Notebook: nanobody mutants against FliT

Target, the flagellar protein FliT from Limnobacter: MNQFRPEPDAHPVIALYAQIAEQAARLLRSAQQSQWDEFALQEQQFSQLVQSLNNYPEDPQTLTESEILLRTVYLRQIMNDNDQTHQLVKLRTDELERALVLQNNADRLEKGYGE
Parent nanobody at the outset, with residues numbered straight along the chain: DVQLQASGGGSVQAGGSLRLSCVASQNISNFILLGWYRQVPGSQRERVALIVDGSIYYAGSVEGRFTISRDNAKNSIYLQMNNLKPEDSAVYYCRAVNSGAYWGQGTQVTVSS

Predicted complex (target, then binder):
């Protein structure tokens, strides 16, 4: 019955980690599918969720063992997805940078002919 | 199935030191949680010290006096207990969690004033 995400009285930061993990997976999926416009919107949402962690200073004494374990699972998922996403973003950035170099060289050749 | 064998308990005067050891029956490098709990009769087991994916957590009552560590080559977890107090008297249990969750048998620590 119970889809076991945090108990109703669980520390709210656990739900936040779950949301960040879900958003990290969305980012990775969009990057894998080269859906870069959607990725850009999702990145803004991801950043806002991560900033919300600043409202919860780390204090493991307020978390149960189960909450600590669950947070760690989410952190592992987020880091793994984020690492893969960053590699895909780097490939995309390098691709765009090479295209800009080619465009800039083409522009310089036009100006050199330009009279 | 993981078996945990705890040892190193004993009797010591207040201010003394003890080192607890826990040996696992298999490789501990993949465990997400390793640690120590303690229990006084009639009470719930309480968390003493945990290693969770490389991060270390201590109960406030033992912070600065106890140090948890691990030795992956020996499949072992340790609890160095310094400046022991009578309220540290308890049965100490090691805890390990991967896909399953495991307890060791306890080792008694008795601190006399």
């Amino acid at each position: 019955m119970n889809q076991f995400r945090p108990e109703p009285d669980a520390h709210p930061v656990i739900a936040l980690y779950a949301q960040i993990a879900e958003q990290a997976a969305r980012l990775l999926r969009s990057a894998q599918q080269s859906q870069w416009d959607e990725f850009a919107l999702q990145e803004q949402q991801f950043s806002q969720l991560v900033q919300s962690l600043n409202n919860y200073p780390e204090d493991p004494q307020t978390l149960t063992e189960s909450e600590i374990l669950l947070r760690t699972v989410y952190l592992r998922q987020i880091m793994n997805d984020n690492d893969q996403t960053h590699q895909l973003v780097k490939l995309r950035t390098d691709e765009l940078e090479r295209a800009l170099v080619l465009q800039n060289n083409a522009d310089r050749l036009e100006k050199g002919y330009g009279e | 199935d993981v078996q945990l064998q705890a040892s190193g308990g004993g009797s010591v005067q207040a201010g003394g030191s003890l080192r607890l050891s826990c040996v696992a029956s298999q490789n501990i490098s993949n465990f997400i949680l390793l640690g120590w709990y303690r229990q006084v009769p009639g009470s719930q087991r309480e968390r003493v010290a945990l290693i969770v994916d490389g991060s270390i957590y201590y109960a406030g009552s033992v912070e600065g006096r106890f140090t948890i560590s691990r030795d992956n080559a020996k499949n072992s977890i340790y609890l160095q207990m310094n400046n022991l107090k009578p309220e540290d008297s308890a049965v100490y249990y090691c805890r390990a969690v991967n896909s399953g969750a495991y307890w060791g048998q306890g080792t008694q620590v008795t601190v006399s004033s």
The structures here are computer models, and every change in binding is a computed prediction, not a laboratory measurement.

1. The first mutant carried three mutations: D to M at position 53, Y to R at position 57, and V to I at position 97. In the parent, D53 in CDR2 lay against T72 of the target and formed a salt bridge with R76. Y57, also in CDR2, rested on P60 and hydrogen-bonded to R71, while V97 in CDR3 touched L69. Computed binding went down sharply, and the parent was kept. The model gave no dependable placement for any of the three new side chains. The mutant gave up a negative charge facing R76 and put a positive one near R71, either of which could have hurt, but with three changes made together the loss can't be assigned to one of them.

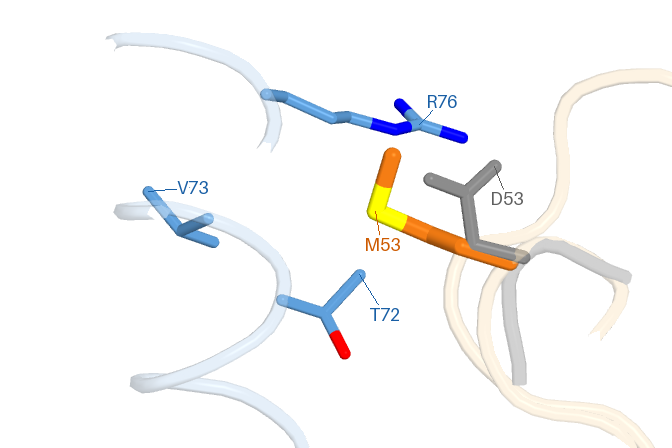
D to M at position 53, with the old side chain in gray, the new one in orange and target residues T72, V73 and R76 in blue; the mutant is laid onto the parent's pose. Dashes in these pictures mark polar contacts in a single prediction; the description keeps to bonds found in a majority of the models.

2. This mutant had a single mutation, D to W at position 53. The parent's D53 touched T72 and paired its negative charge with the positive charge of R76. The mutation was predicted to be very harmful, so D stayed. No trustworthy pose came out for W53. Tryptophan is large, aromatic and uncharged, so the likely reason is that it could not replace the salt bridge to R76.

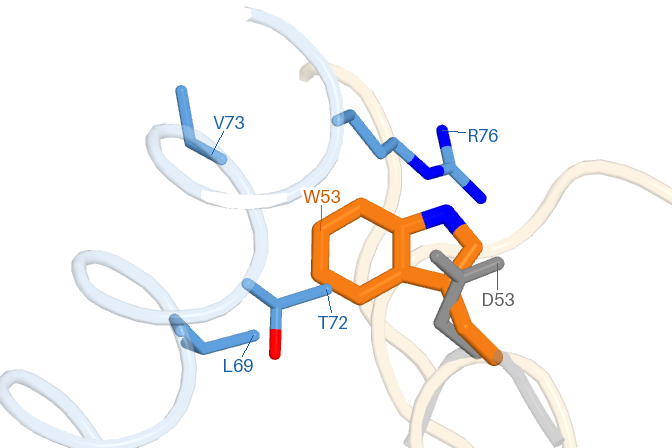
D to W at position 53, laid onto the parent's pose, with target residues L69, T72, V73 and R76.

3. Next came I to Q at position 32, in CDR1. I32 was a greasy contact in the parent, set against L69 and T72 on a helix of the target. Predicted binding was far weaker with glutamine, and the parent went on unchanged. The model could not place Q32 with confidence. Glutamine is close to isoleucine in size but polar, so it probably made a poor partner for the hydrophobic side chain of L69.

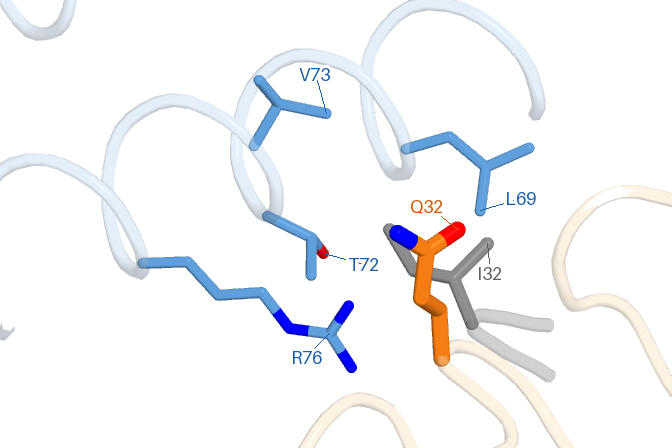
I to Q at position 32, with target residues L69, T72, V73 and R76.

4. Y to P at position 58 changed a CDR2 residue at the margin of the interface, where the parent's tyrosine had no more than a glancing contact with Q61 of the target. The mutation was predicted to be harmless: computed binding stayed about level, and the parent was retained. P58 made no lasting contact with the target. Elsewhere, Y57 gained a contact with I68 and V97 lost its contact with L69. The tyrosine had contributed little here, which probably explains why its removal cost so little.

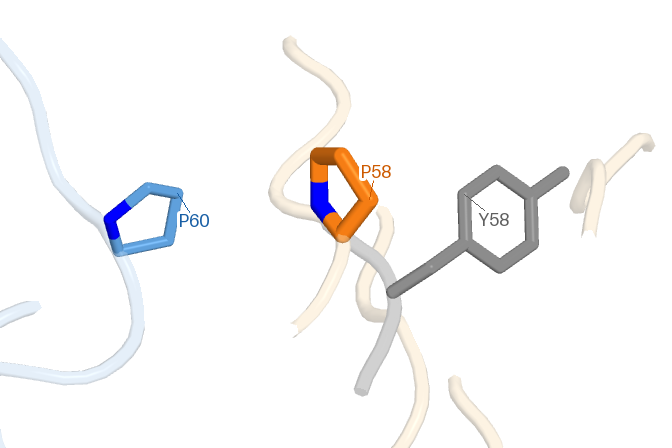
Y to P at position 58, with target residue P60.

5. Position 32 was changed again, this time from I to L. The parent's I32 still sat against L69 and T72. Computed binding neither rose nor fell appreciably, and the parent kept its isoleucine. L32 held on to L69 and touched R76 in place of T72. Leucine and isoleucine are equally hydrophobic and the same size, so it is reasonable to infer that either can fill this spot.

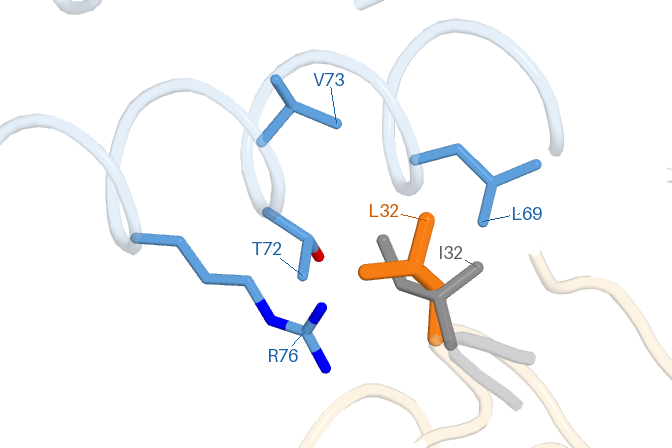
I to L at position 32, with target residues L69, T72, V73 and R76.

6. A to S at position 59 added one hydroxyl group to a small CDR2 residue. A59 only grazed Q61 of the target. The mutation was predicted to be harmless, with no real change in binding, and it was not carried forward. S59 grazed Q61 just as the alanine had. The change was small and the contact stayed as slight as before, so a flat result is what one would expect.

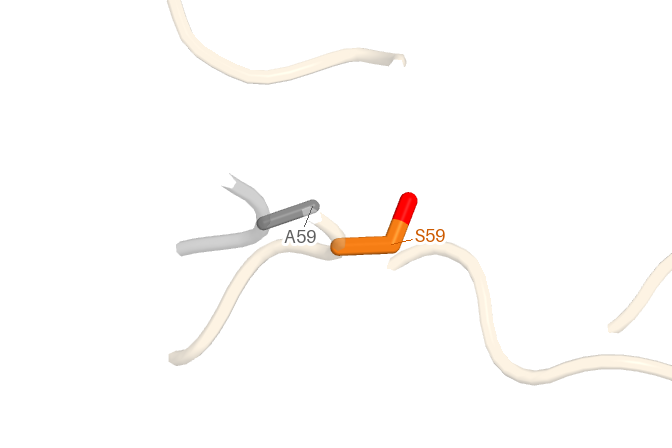
A to S at position 59; no target residue is close enough to be drawn.

7. V to F at position 97 placed an aromatic ring in CDR3, where the parent's valine touched L69 of the target. Predicted binding was weaker, and V97 remained in the parent. F97 still touched L69, so the listed contacts do not account for the drop. Phenylalanine is much bulkier than valine, and crowding is one possible cause.

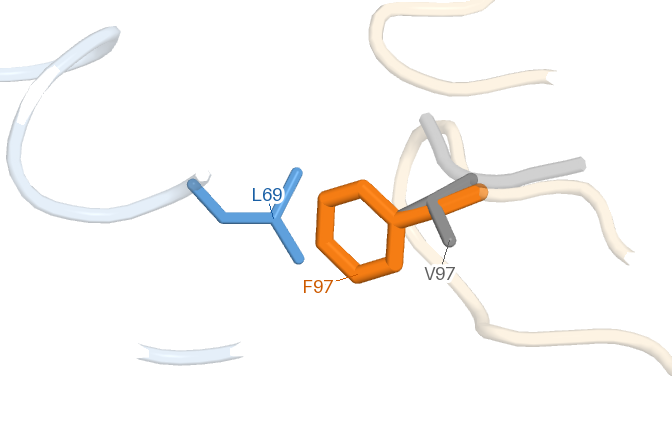
V to F at position 97, with target residue L69.

8. Y to D at position 57 replaced a large aromatic side chain in CDR2 with a short, negatively charged one. Y57 rested on P60 and hydrogen-bonded to R71. Computed binding went down, and the tyrosine was kept. D57 could not be positioned reliably. A negative charge might have been expected to suit the positive R71, but any such benefit apparently did not make up for losing the broad ring that had covered P60.

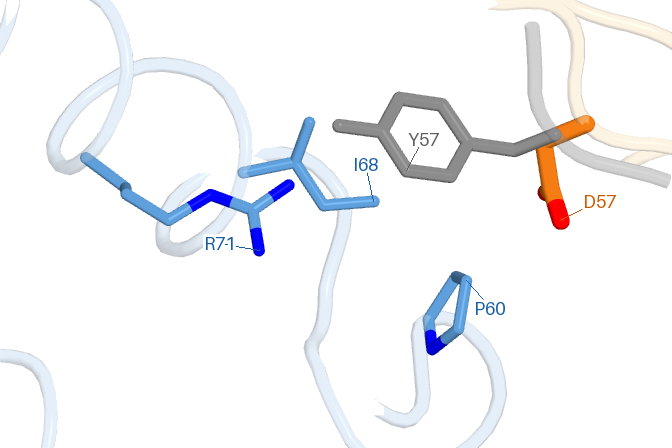
Y to D at position 57, with target residues P60, I68 and R71.

9. A third mutation at position 32 took I to Y. The isoleucine's contacts were again L69 and T72. This mutation was predicted to be harmful, though less so than glutamine had been, and the parent did not change. The model left the placement of Y32 uncertain. Tyrosine is larger than isoleucine and carries a polar hydroxyl, so it was probably a poorer fit for a site that had accepted leucine.

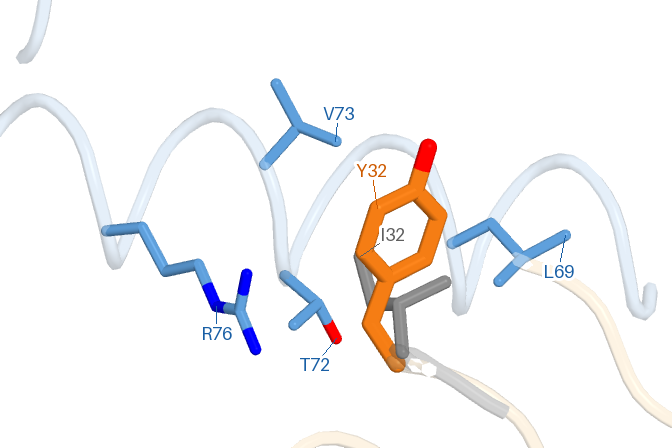
I to Y at position 32, laid onto the parent's pose, with target residues L69, T72, V73 and R76.

10. Position 58 came up again, now as Y to D. The parent's Y58 had just its slight contact with Q61. Computed binding went up, and this mutant became the new parent. D58 settled against P60 and hydrogen-bonded to Q61, both in a loop of the target. Y57 gained a contact with I68 but lost its hydrogen bond to R71, and D53 no longer touched T72. The likely gain is the polar bond to Q61, which neither the tyrosine nor the proline tried earlier had supplied.

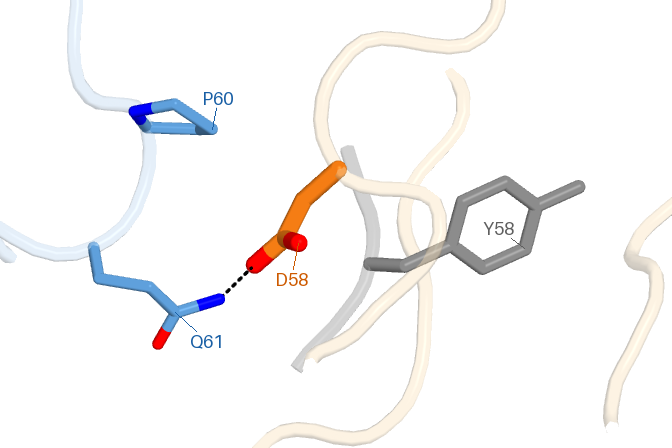
Y to D at position 58, with target residues P60 and Q61.

11. In the new parent, L33 of CDR1 lay against E65 and L69 on the target helix. The mutation was L to R at position 33. Predicted binding became much weaker, and L33 was restored. No credible pose emerged for R33. Arginine could in principle have paired with the negative E65, but it is long and charged, and it probably sat badly beside the hydrophobic L69.

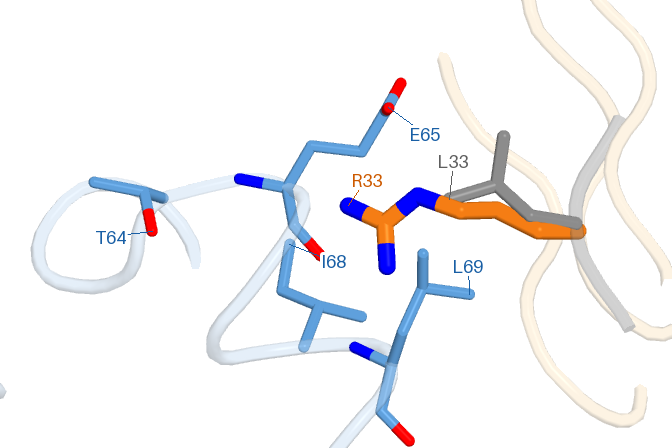
L to R at position 33, laid onto the parent's pose, with target residues T64, E65, I68 and L69.

12. D to Q at position 53 tested a polar but uncharged side chain. In this parent, D53 was held by its salt bridge with R76. The mutation was predicted to be very harmful, and the aspartate stayed in the parent. Q53 had no reliable placement. Glutamine can form hydrogen bonds but has no negative charge, so the result suggests that polarity alone was not enough opposite R76.

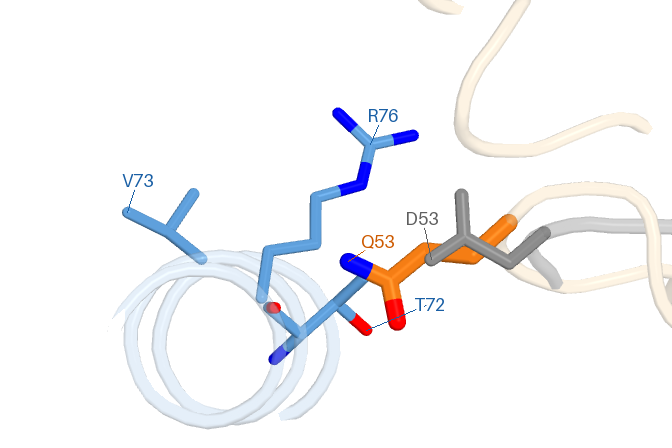
D to Q at position 53, laid onto the parent's pose, with target residues T72, V73 and R76.

13. Three mutations were made together: L to I at position 33, V to N at position 97, and G to R at position 100. L33 touched E65 and L69, V97 touched L69, and G100 in CDR3 had no lasting contact with the target. Computed binding went up, and all three mutations passed into the new parent. I33 kept both contacts and added I68, N97 hydrogen-bonded to E65, and R100 still made no steady contact. D53 touched T72 again and R95 now lay against E65, while V52 lost T72 and D58 lost its hydrogen bond to Q61. The new contacts of I33 and N97 may both have helped, but the three changes were not separated.

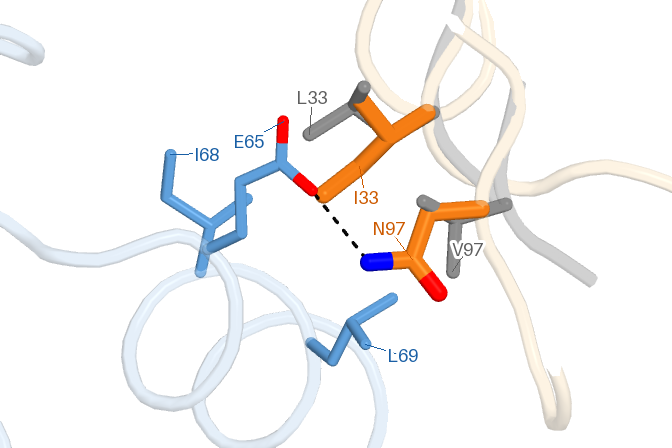
L to I at position 33 and V to N at position 97, with the old binder laid onto the new pose and target residues E65, I68 and L69.

14. I to V at position 33 shortened the newly installed isoleucine by one carbon. I33 touched E65, I68 and L69. Predicted binding was far weaker, and the isoleucine stayed. V33 kept E65 and L69 but lost I68. The smaller side chain probably left that contact unfilled, although the drop looks large for so small a change.

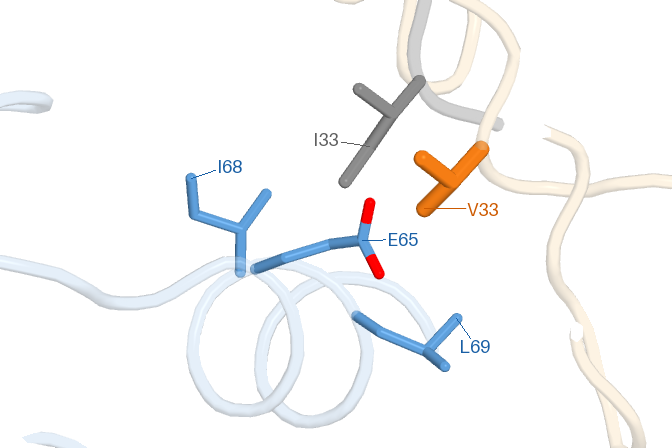
I to V at position 33, with target residues E65, I68 and L69.

15. R to G at position 95 removed an entire side chain from CDR3. R95 lay against E65 and formed a salt bridge with it. Computed binding fell steeply, and the arginine was kept. The model had no firm position for G95. Glycine has no side chain to offer, so the likely cause is the loss of the positive charge that had faced E65.

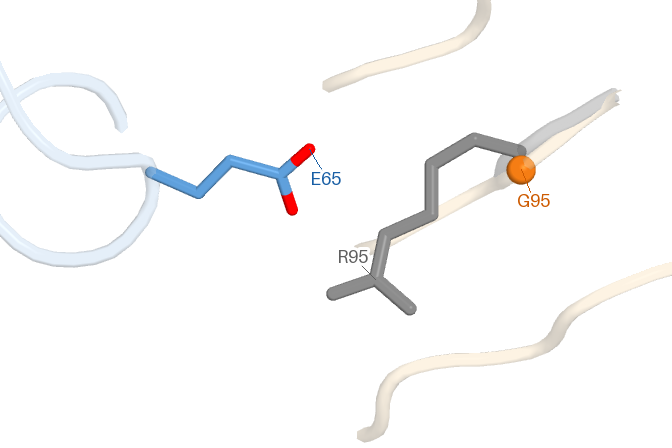
R to G at position 95, laid onto the parent's pose, with target residue E65.

16. S to T at position 55 added a single methyl group in CDR2, at a residue with no steady contact with the target. The mutation was predicted to be helpful, and T55 was carried into the new parent. T55 itself still made no steady contact, but nearby Y57 recovered its hydrogen bond to R71. That bond may be part of the improvement. How the extra methyl brought it back is not evident from the contacts.

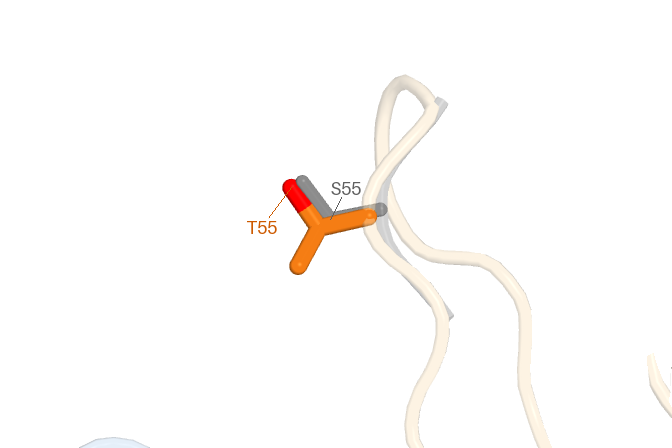
S to T at position 55; no target residue is close enough to be drawn.

17. This mutant combined I to L at position 33, V to Q at position 52, and Y to K at position 57. I33 touched E65, I68 and L69; V52 in CDR2 touched I68; Y57 lay against D59 and P60 and hydrogen-bonded to R71. Computed binding dropped by a large margin, and the parent stood. None of the three new residues had a pose that could be relied on. The mutant placed a polar side chain beside I68 and a positive charge near R71, both plausible faults, but their separate effects are unknown.

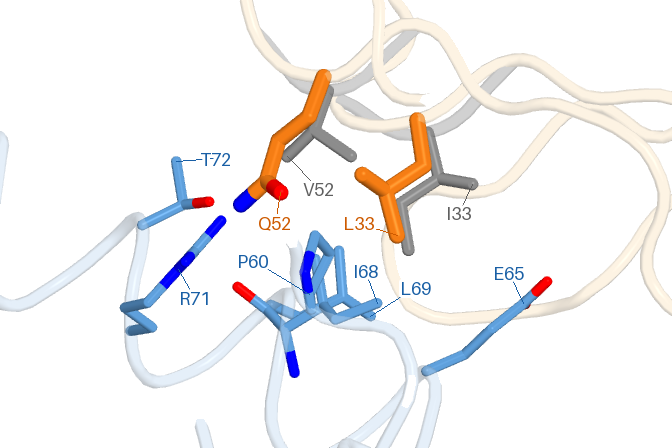
I to L at position 33 and V to Q at position 52, laid onto the parent's pose, with target residues P60, E65, I68, L69, R71 and T72.

18. Y to L at position 57 kept a hydrophobic side chain but removed the ring and its hydroxyl. Y57 touched D59 and P60 and hydrogen-bonded to R71. The mutation was predicted to be very harmful, and Y57 remained. L57 was not placed with any confidence. Leucine cannot form the side-chain hydrogen bond to R71 and has no flat ring to cover P60, so grease alone was probably not sufficient.

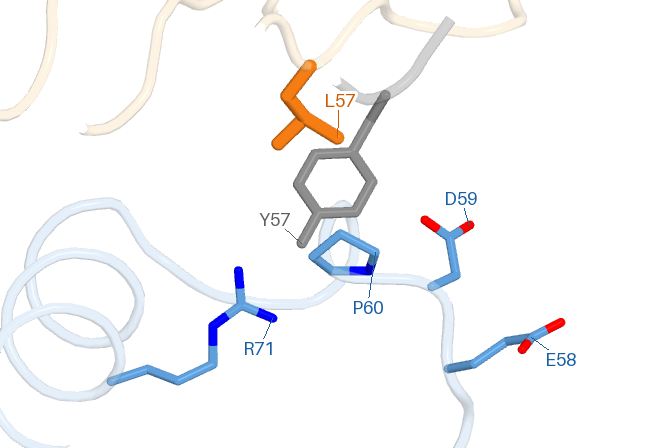
Y to L at position 57, with target residues E58, D59, P60 and R71.

The best design overall was therefore the mutant from paragraph 16. It differs from the original nanobody by L to I at 33, S to T at 55, Y to D at 58, V to N at 97 and G to R at 100, and its predicted binding is far stronger than that of the starting sequence.

Best nanobody: DVQLQASGGGSVQAGGSLRLSCVASQNISNFIILGWYRQVPGSQRERVALIVDGTIYDAGSVEGRFTISRDNAKNSIYLQMNNLKPEDSAVYYCRANNSRAYWGQGTQVTVSS

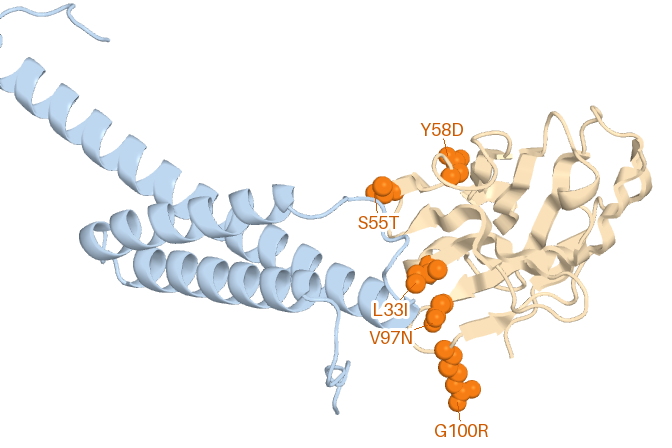
The whole complex, with the target in pale blue, the nanobody in pale orange, and the side chains that differ from the start as orange spheres.

What the predictions favor against this face of FliT is a hydrophobic center with well-placed charges around it. Positions 32 and 33 of the nanobody meet the helix around I68 and L69. Position 32 wants an aliphatic side chain: isoleucine and leucine were about equal, while tyrosine and especially glutamine did worse. Position 33 favors isoleucine, with valine too short and arginine unsuited. Its advantage over leucine is less certain, because those two were exchanged only alongside other mutations.

The charged positions had little tolerance. D53 should keep its negative charge for R76, since both tryptophan and glutamine were very costly on their own. R95 should keep its positive charge for E65. Y57 should stay a tyrosine, able to cover P60 and bond to R71; aspartate and leucine each failed to replace it, and lysine and arginine appeared only in combinations that did poorly.

At the edge, aspartate at position 58 was favored over tyrosine, though its bond to Q61 did not last into the final model. Asparagine at 97 looks promising beside E65, but it arrived with two other changes; phenylalanine there was unfavorable. Threonine at 55 helped for reasons the contacts only partly show. V52, touching I68, is best left hydrophobic for now, as its one replacement was never tried alone. Y37, bonded to E65, and R47, bonded to the backbone of P60 and L63, were never changed, so keeping them is the cautious choice.